# Shaping a minibinder against a SUKH-3 immunity protein

The target is a SUKH-3 immunity protein from Actinomycetes, or possibly one domain of it. Its binding site combines strands, loops and a short helical stretch.

Target sequence: MAVVDSFSPEVVRALTASGWEPGRHVDVEPWDRVLRSEGYHLSELVRDLLESLGGLRVHPVGQGEYRAALLFEPELAGSGAYDIAEELEDMFHQRFYPVAEWISNSCVFVGERGQVASYDDIEMLDLGNTVNDAVELIVVCSRPPRVIRSVH

Starting binder, 92 residues: GPEEELAELRAMSRQKLENALEKLEKRFERAGQPEETYLEVRRDFLEAFDRPAETVEENQEQMNAILEAIQDASLTLHALEALRAAEELARQ

In silico complex, binder last:
Amino acid sequence: MAVVDSFSPEVVRALTASGWEPGRHVDVEPWDRVLRSEGYHLSELVRDLLESLGGLRVHPVGQGEYRAALLFEPELAGSGAYDIAEELEDMFHQRFYPVAEWISNSCVFVGERGQVASYDDIEMLDLGNTVNDAVELIVVCSRPPRVIRSVH
Amino acid sequence: GPEEELAELRAMSRQKLENALEKLEKRFERAGQPEETYLEVRRDFLEAFDRPAETVEENQEQMNAILEAIQDASLTLHALEALRAAEELARQ
């Protein structure tokens, strides 16, 4: 089941505007080669997500405090951040993998059971417990994220 | 009060911008770009932020524009970094 099949029409329009099309399938191995050397483990859920959306920059269509483009470049986002993924694993009891760069150069992580979080060196945000909900939050600005912790 | 809330938001926004610029600096380095070019870009982004924002909405719009421009720069530098890596591999 492709992750994109579960998105709302508004999200699908935003993805389409960024270059997505049905049947899109990109090779994730170049990213995973680097990231697994840093300790990350690519889950089946994240593989499906990145095969469909990897490389795209998706502009949000909603308004909100946390409005920013979502760039599906997992290596750009996650290289050097494995310690944050370990913190998230301890918190949510699943392994996390970087999928995108978002607001303020943040890294968006997706857990193997669907939990999504981001961290930008200031705020750690809970973006929801499914990929569908998190992408809706980011693209449609459907609701504010929950702040897990903040340094200020 | 509302003026104090905006000032706190501006301070947090400034720190987020500085963190994004620090990561941008590392991307300049990996892409082999001169330090002077990064410093000019950094100054320009900080000057753009220093333009006043009188409301939360104005601050949000300003930050979104600046951070998207930083993301554009990061994407360009990432492409240059990948090209340099491919050229190096071809020499081996």

Binder helix 1 lies against target S104, N105 and I122, while helix 3 runs from the target loop around G64, past R57, to L76. The structures and binding outcomes described here are all inferred by computation, not observed in experiments. Each step mutates the incumbent, meaning the best binder so far.

## Step 1

What happens with K to H at position 23, Q to T at position 60 and D to Q at position 72?

The variant is predicted to bind worse, so the starting design stays. In that design, binder K23 on helix 1 hydrogen-bonds to the backbone of target N105. On helix 3, Q60 bonds to the backbone of target G64, and D72 forms a salt bridge with target R57. The variant cannot be placed reliably, and no single mutation can be blamed.

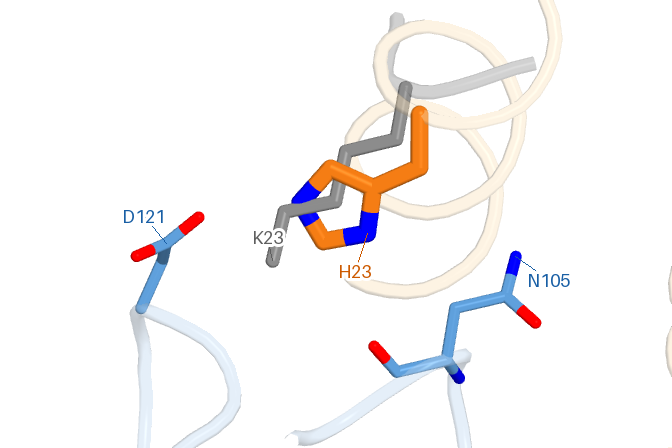
K to H at position 23, with the old side chain gray, the new one orange, and target N105 and D121 blue. Dashes in these pictures mark polar contacts in a single prediction; some don't hold up in repeat predictions, and the text doesn't count them.

## Step 2

How does K to R at position 23 fare?

Predicted affinity rises, and this variant becomes the incumbent. Arginine keeps lysine's contacts with target N105, and adds packing against target D120 and a salt bridge with D121. Its longer reach and broad, positive tip probably suit this acidic loop.

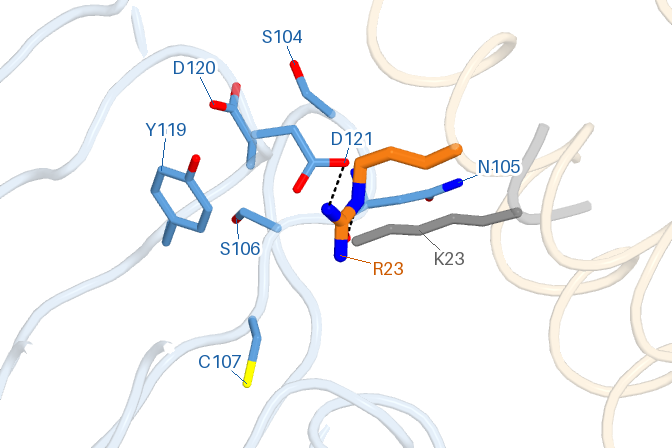
K to R at position 23, with target N105, D120 and D121.

## Step 3

What about Q to E at position 60 and L to Q at position 75?

By the model, this variant is far less likely to bind, and it is dropped. On the incumbent's helix 3, Q60 contacts target G64 and R67, while L75 rests against target L71, E73 and L76. Added charge or lost hydrophobic packing could be responsible, but there is no trustworthy pose to check.

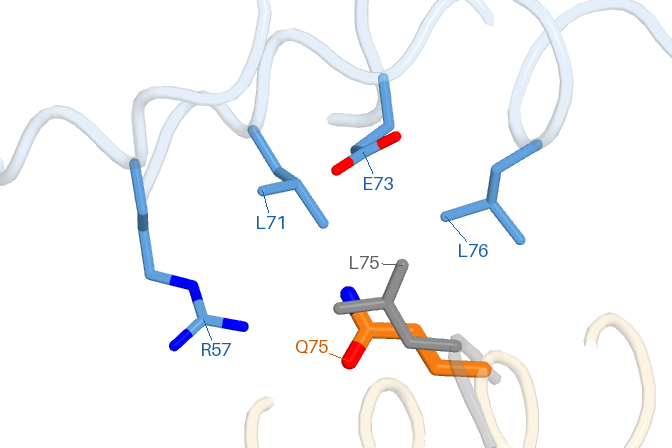
L to Q at position 75, overlaid on the incumbent's pose, with target L71, E73 and L76.

## Step 4

What follows from M to R at position 12, E to D at position 68 and S to Q at position 74?

Together they are predicted to weaken binding, and none is kept. Binder R12 gains a salt bridge with target E65. The shorter D68 still hydrogen-bonds to target H59 but loses packing against target R57 and A69, a possible cause. Binder position 74 only grazes the target with either side chain.

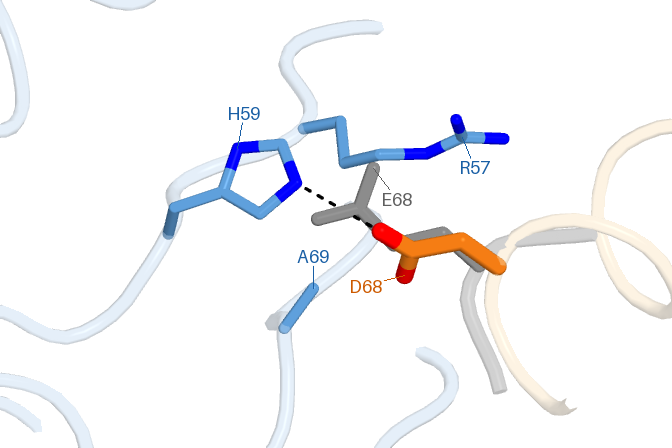
E to D at position 68, with target R57, H59 and A69.

## Step 5

What does D to S at position 72 do?

Predicted affinity falls sharply, so D72 stays. Serine has no lasting target contact to replace the salt bridge with target R57, and the binder adopts another pose. That charge pair appears to anchor helix 3.

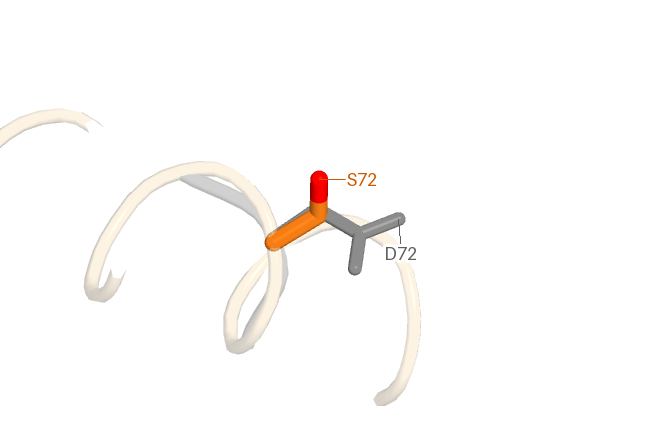
D to S at position 72, with the old binder overlaid on the variant's pose.

## Step 6

How do N to Y at position 64, L to N at position 67 and I to L at position 70 fare?

They are predicted to strengthen binding greatly, and all three enter the incumbent. The old helix 3 residues hardly reach the target. Now Y64 lies against target P60, R67 and A68; N67 meets target I103 and hydrogen-bonds to the backbone of target S104; and L70 touches target N105. A broad ring and a well-placed amide plausibly improve the fit, though this step cannot divide the credit.

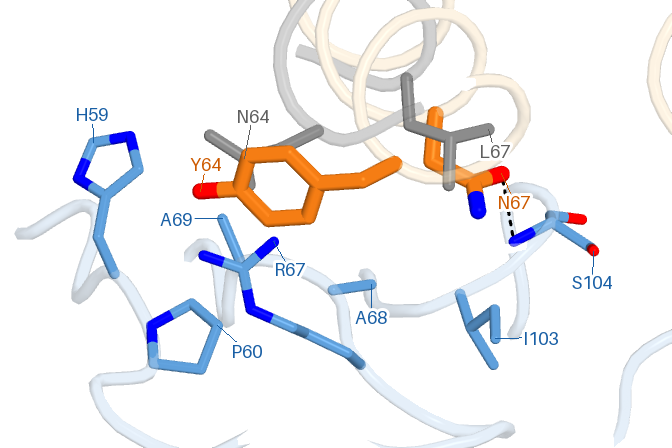
N to Y at position 64 and L to N at position 67, with target P60, R67, A68, I103 and S104.

## Step 7

What comes of R to H at position 23, E to G at position 68 and Q to R at position 71?

The set is predicted to destabilize the complex severely and is discarded. In the incumbent, R23 pairs with target D121, E68 bonds to target H59, and Q71 bonds to the target backbone at A69 and E101. Histidine is shorter than arginine and mostly neutral, glycine loosens helices, and arginine may crowd glutamine's place. Without a dependable pose, these explanations remain guesses.

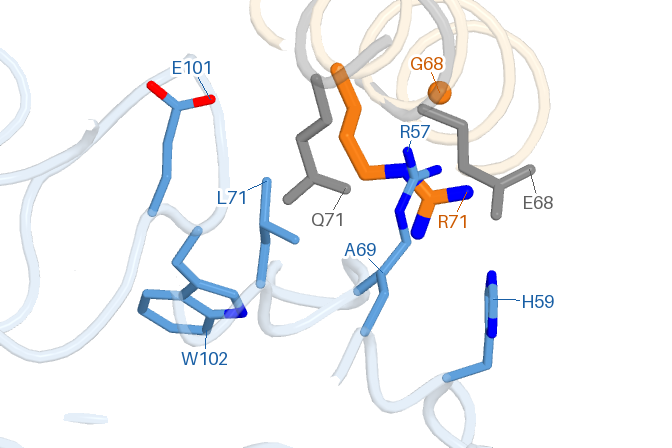
Q to R at position 71 and E to G at position 68, overlaid on the incumbent's pose, with target H59, A69 and E101.

## Step 8

What happens with Q to L at position 15, E to M at position 35 and Y to L at position 64?

Predicted affinity is about the same, and the incumbent stays. Binder L15 keeps the contact with target I122, while position 35, on helix 2, has no steady partner either way. Binder L64 covers the same target residues as tyrosine, suggesting that a ring is not essential.

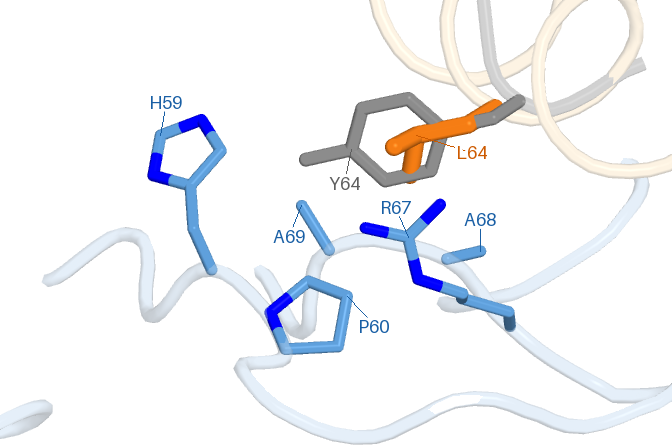
Y to L at position 64, with target P60, R67 and A68.

## Step 9

What about M to R at position 12, Q to L at position 15 and L to Y at position 75?

The variant is predicted to bind about as well and is not adopted. Binder R12 trades packing against target H152 for a salt bridge with target E123 and a hydrogen bond to S150. Binder L15 still meets target I122, and Y75 keeps target E73 and L76 but loses L71. These exchanges may be minor or may cancel.

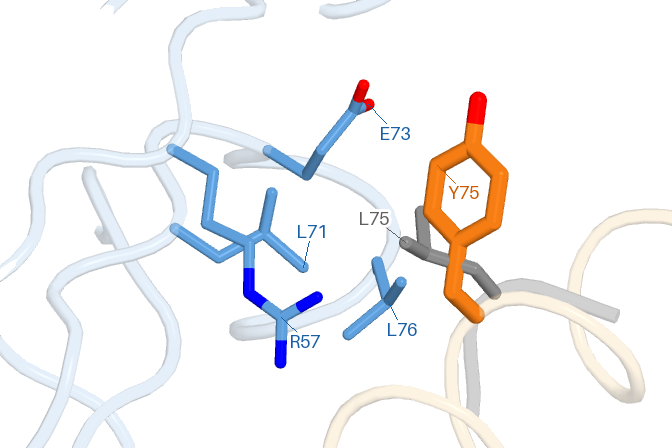
L to Y at position 75, with target L71, E73 and L76.

## Step 10

What is the effect of D to F at position 72 and S to M at position 74?

The pair is predicted to weaken binding greatly, so the incumbent stands. Binder F72 loses the salt bridge with target R57. Binder M74 touches target L76 and N105 but lacks serine's hydrogen bonds to target E101 and N105. Given step 5, the missing aspartate may be explanation enough.

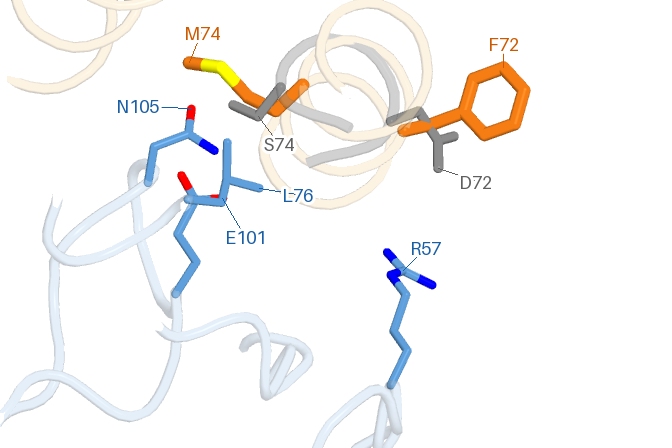
S to M at position 74 and D to F at position 72, with target R57, L76, E101 and N105.

## Step 11

How do Q to S at position 60, Y to E at position 64 and Q to K at position 71 compare?

Predicted affinity falls steeply, and none is carried forward. Binder positions 60 and 64 lose their hold on the target loop spanning P60 to A68. The binder sits differently, with K71 against target I122 and V151, so the new contacts probably reflect a displaced helix 3.

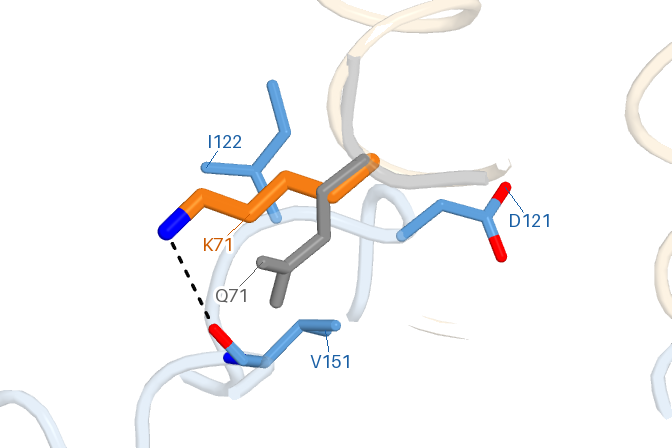
Q to K at position 71, with the old binder overlaid on the variant's pose beside target D121, I122 and V151.

## Step 12

What does M to H at position 12 do?

By the model, binding is about equally likely, and M12 stays. Histidine gives up packing against target H152 and only brushes target E65 and E123. This helix 1 position seems to contribute little.

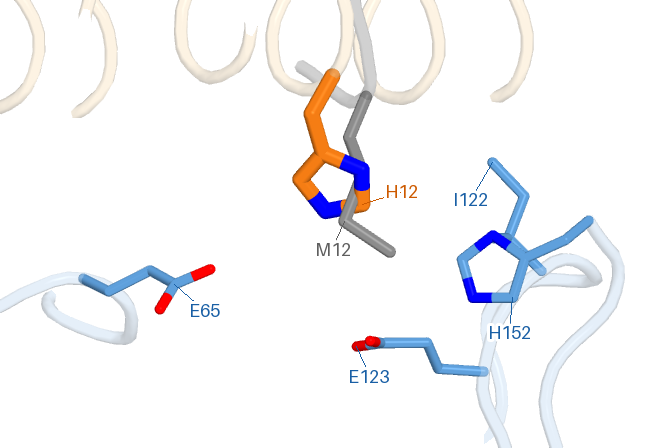
M to H at position 12, with target E65, E123 and H152.

## Step 13

What happens with Y to E at position 64 alone?

This variant is predicted to bind far worse, so Y64 remains. Glutamate keeps none of the packing against target P60, R67 and A68. Together with step 8, this suggests that the patch favors nonpolar bulk over negative charge, despite its arginine.

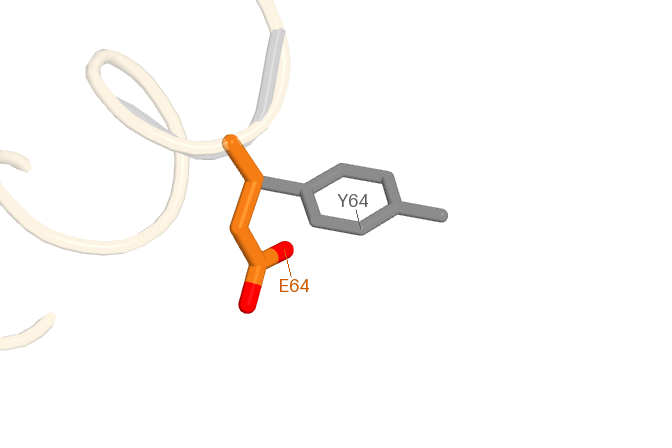
Y to E at position 64, with the old binder overlaid on the variant's pose.

## Step 14

What follows from N to A at position 19 and R to L at position 27?

These helix 1 mutations are predicted to stabilize the complex, and both join the incumbent. Binder A19 still touches target I122. Binder L27 keeps packing against target L76 but loses the hydrogen bond to its backbone and the salt bridge with target E101. These local contacts do not explain the gain. Alanine's preference for helices may help, as may new salt bridges from binder E61 to target R67 and from binder E68 to target R57.

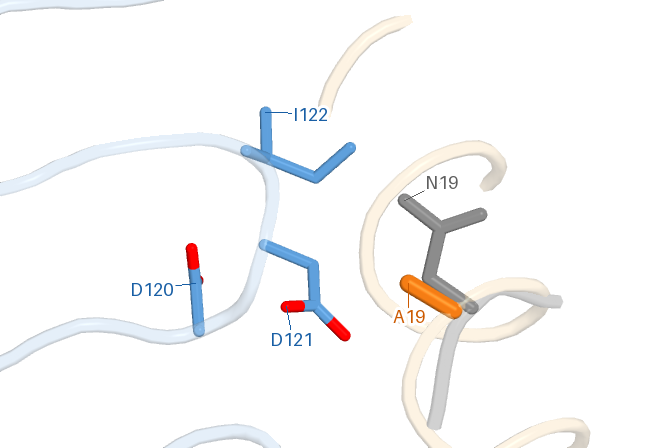
N to A at position 19, with target D120, D121 and I122.

## Step 15

What about Q to N at position 15, Y to F at position 64 and H to N at position 78?

Predicted affinity holds roughly level, leaving the incumbent in place. Binder N15 loses a hydrogen bond to target H152, and N78 keeps target L76 but not E75. Binder F64 preserves tyrosine's packing, so the hydroxyl appears dispensable.

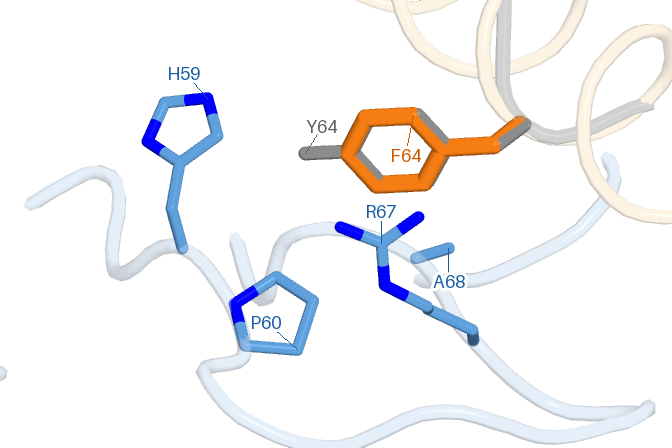
Y to F at position 64, with target P60, R67 and A68.

## Step 16

How do M to R at position 12 and R to K at position 23 fare?

The variant is predicted to bind similarly, and neither mutation is kept. Binder K23 retains only the bond to the backbone of target N105, while R12 gains polar contacts with target E123, S150 and V151. These might offset the loss expected from step 2, although R12 brings no net gain in its other combinations.

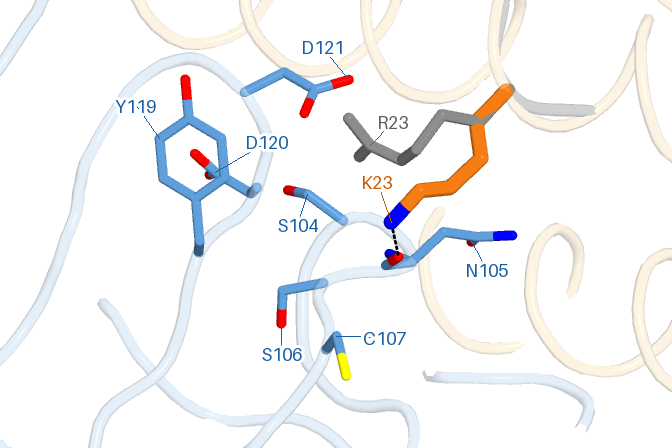
R to K at position 23, with target N105, D120 and D121.

## What does this target want from a binder?

The best design overall comes from step 14 and also carries the mutations of steps 2 and 6. It is predicted to bind far better than the start.

Final sequence: GPEEELAELRAMSRQKLEAALERLEKLFERAGQPEETYLEVRRDFLEAFDRPAETVEENQEQMYAINEALQDASLTLHALEALRAAEELARQ

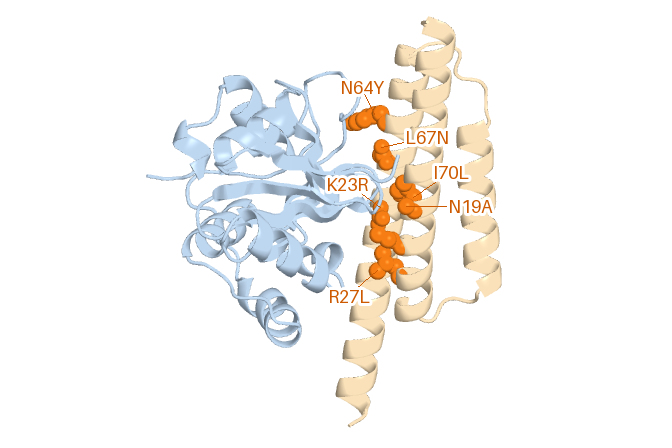
The final complex, with the target pale blue, the binder pale orange and side chains that differ from the start as orange spheres.

On binder helix 3, the predictions most clearly favor aspartate at 72, paired with target R57, and a large, mostly nonpolar side chain at 64, where tyrosine, phenylalanine and leucine all appear to fit. With support only from combined mutations, they also favor hydrogen-bonding residues at 67, 68, 71 and 74, and hydrophobic packing at 75.

On binder helix 1, they favor arginine at 23, facing target D120 and D121, and the pairing of alanine at 19 with leucine at 27. Binder positions 12 and 15 look tolerant.

Above all, the predictions argue against replacing binder D72 with an uncharged residue or placing glutamate at position 64.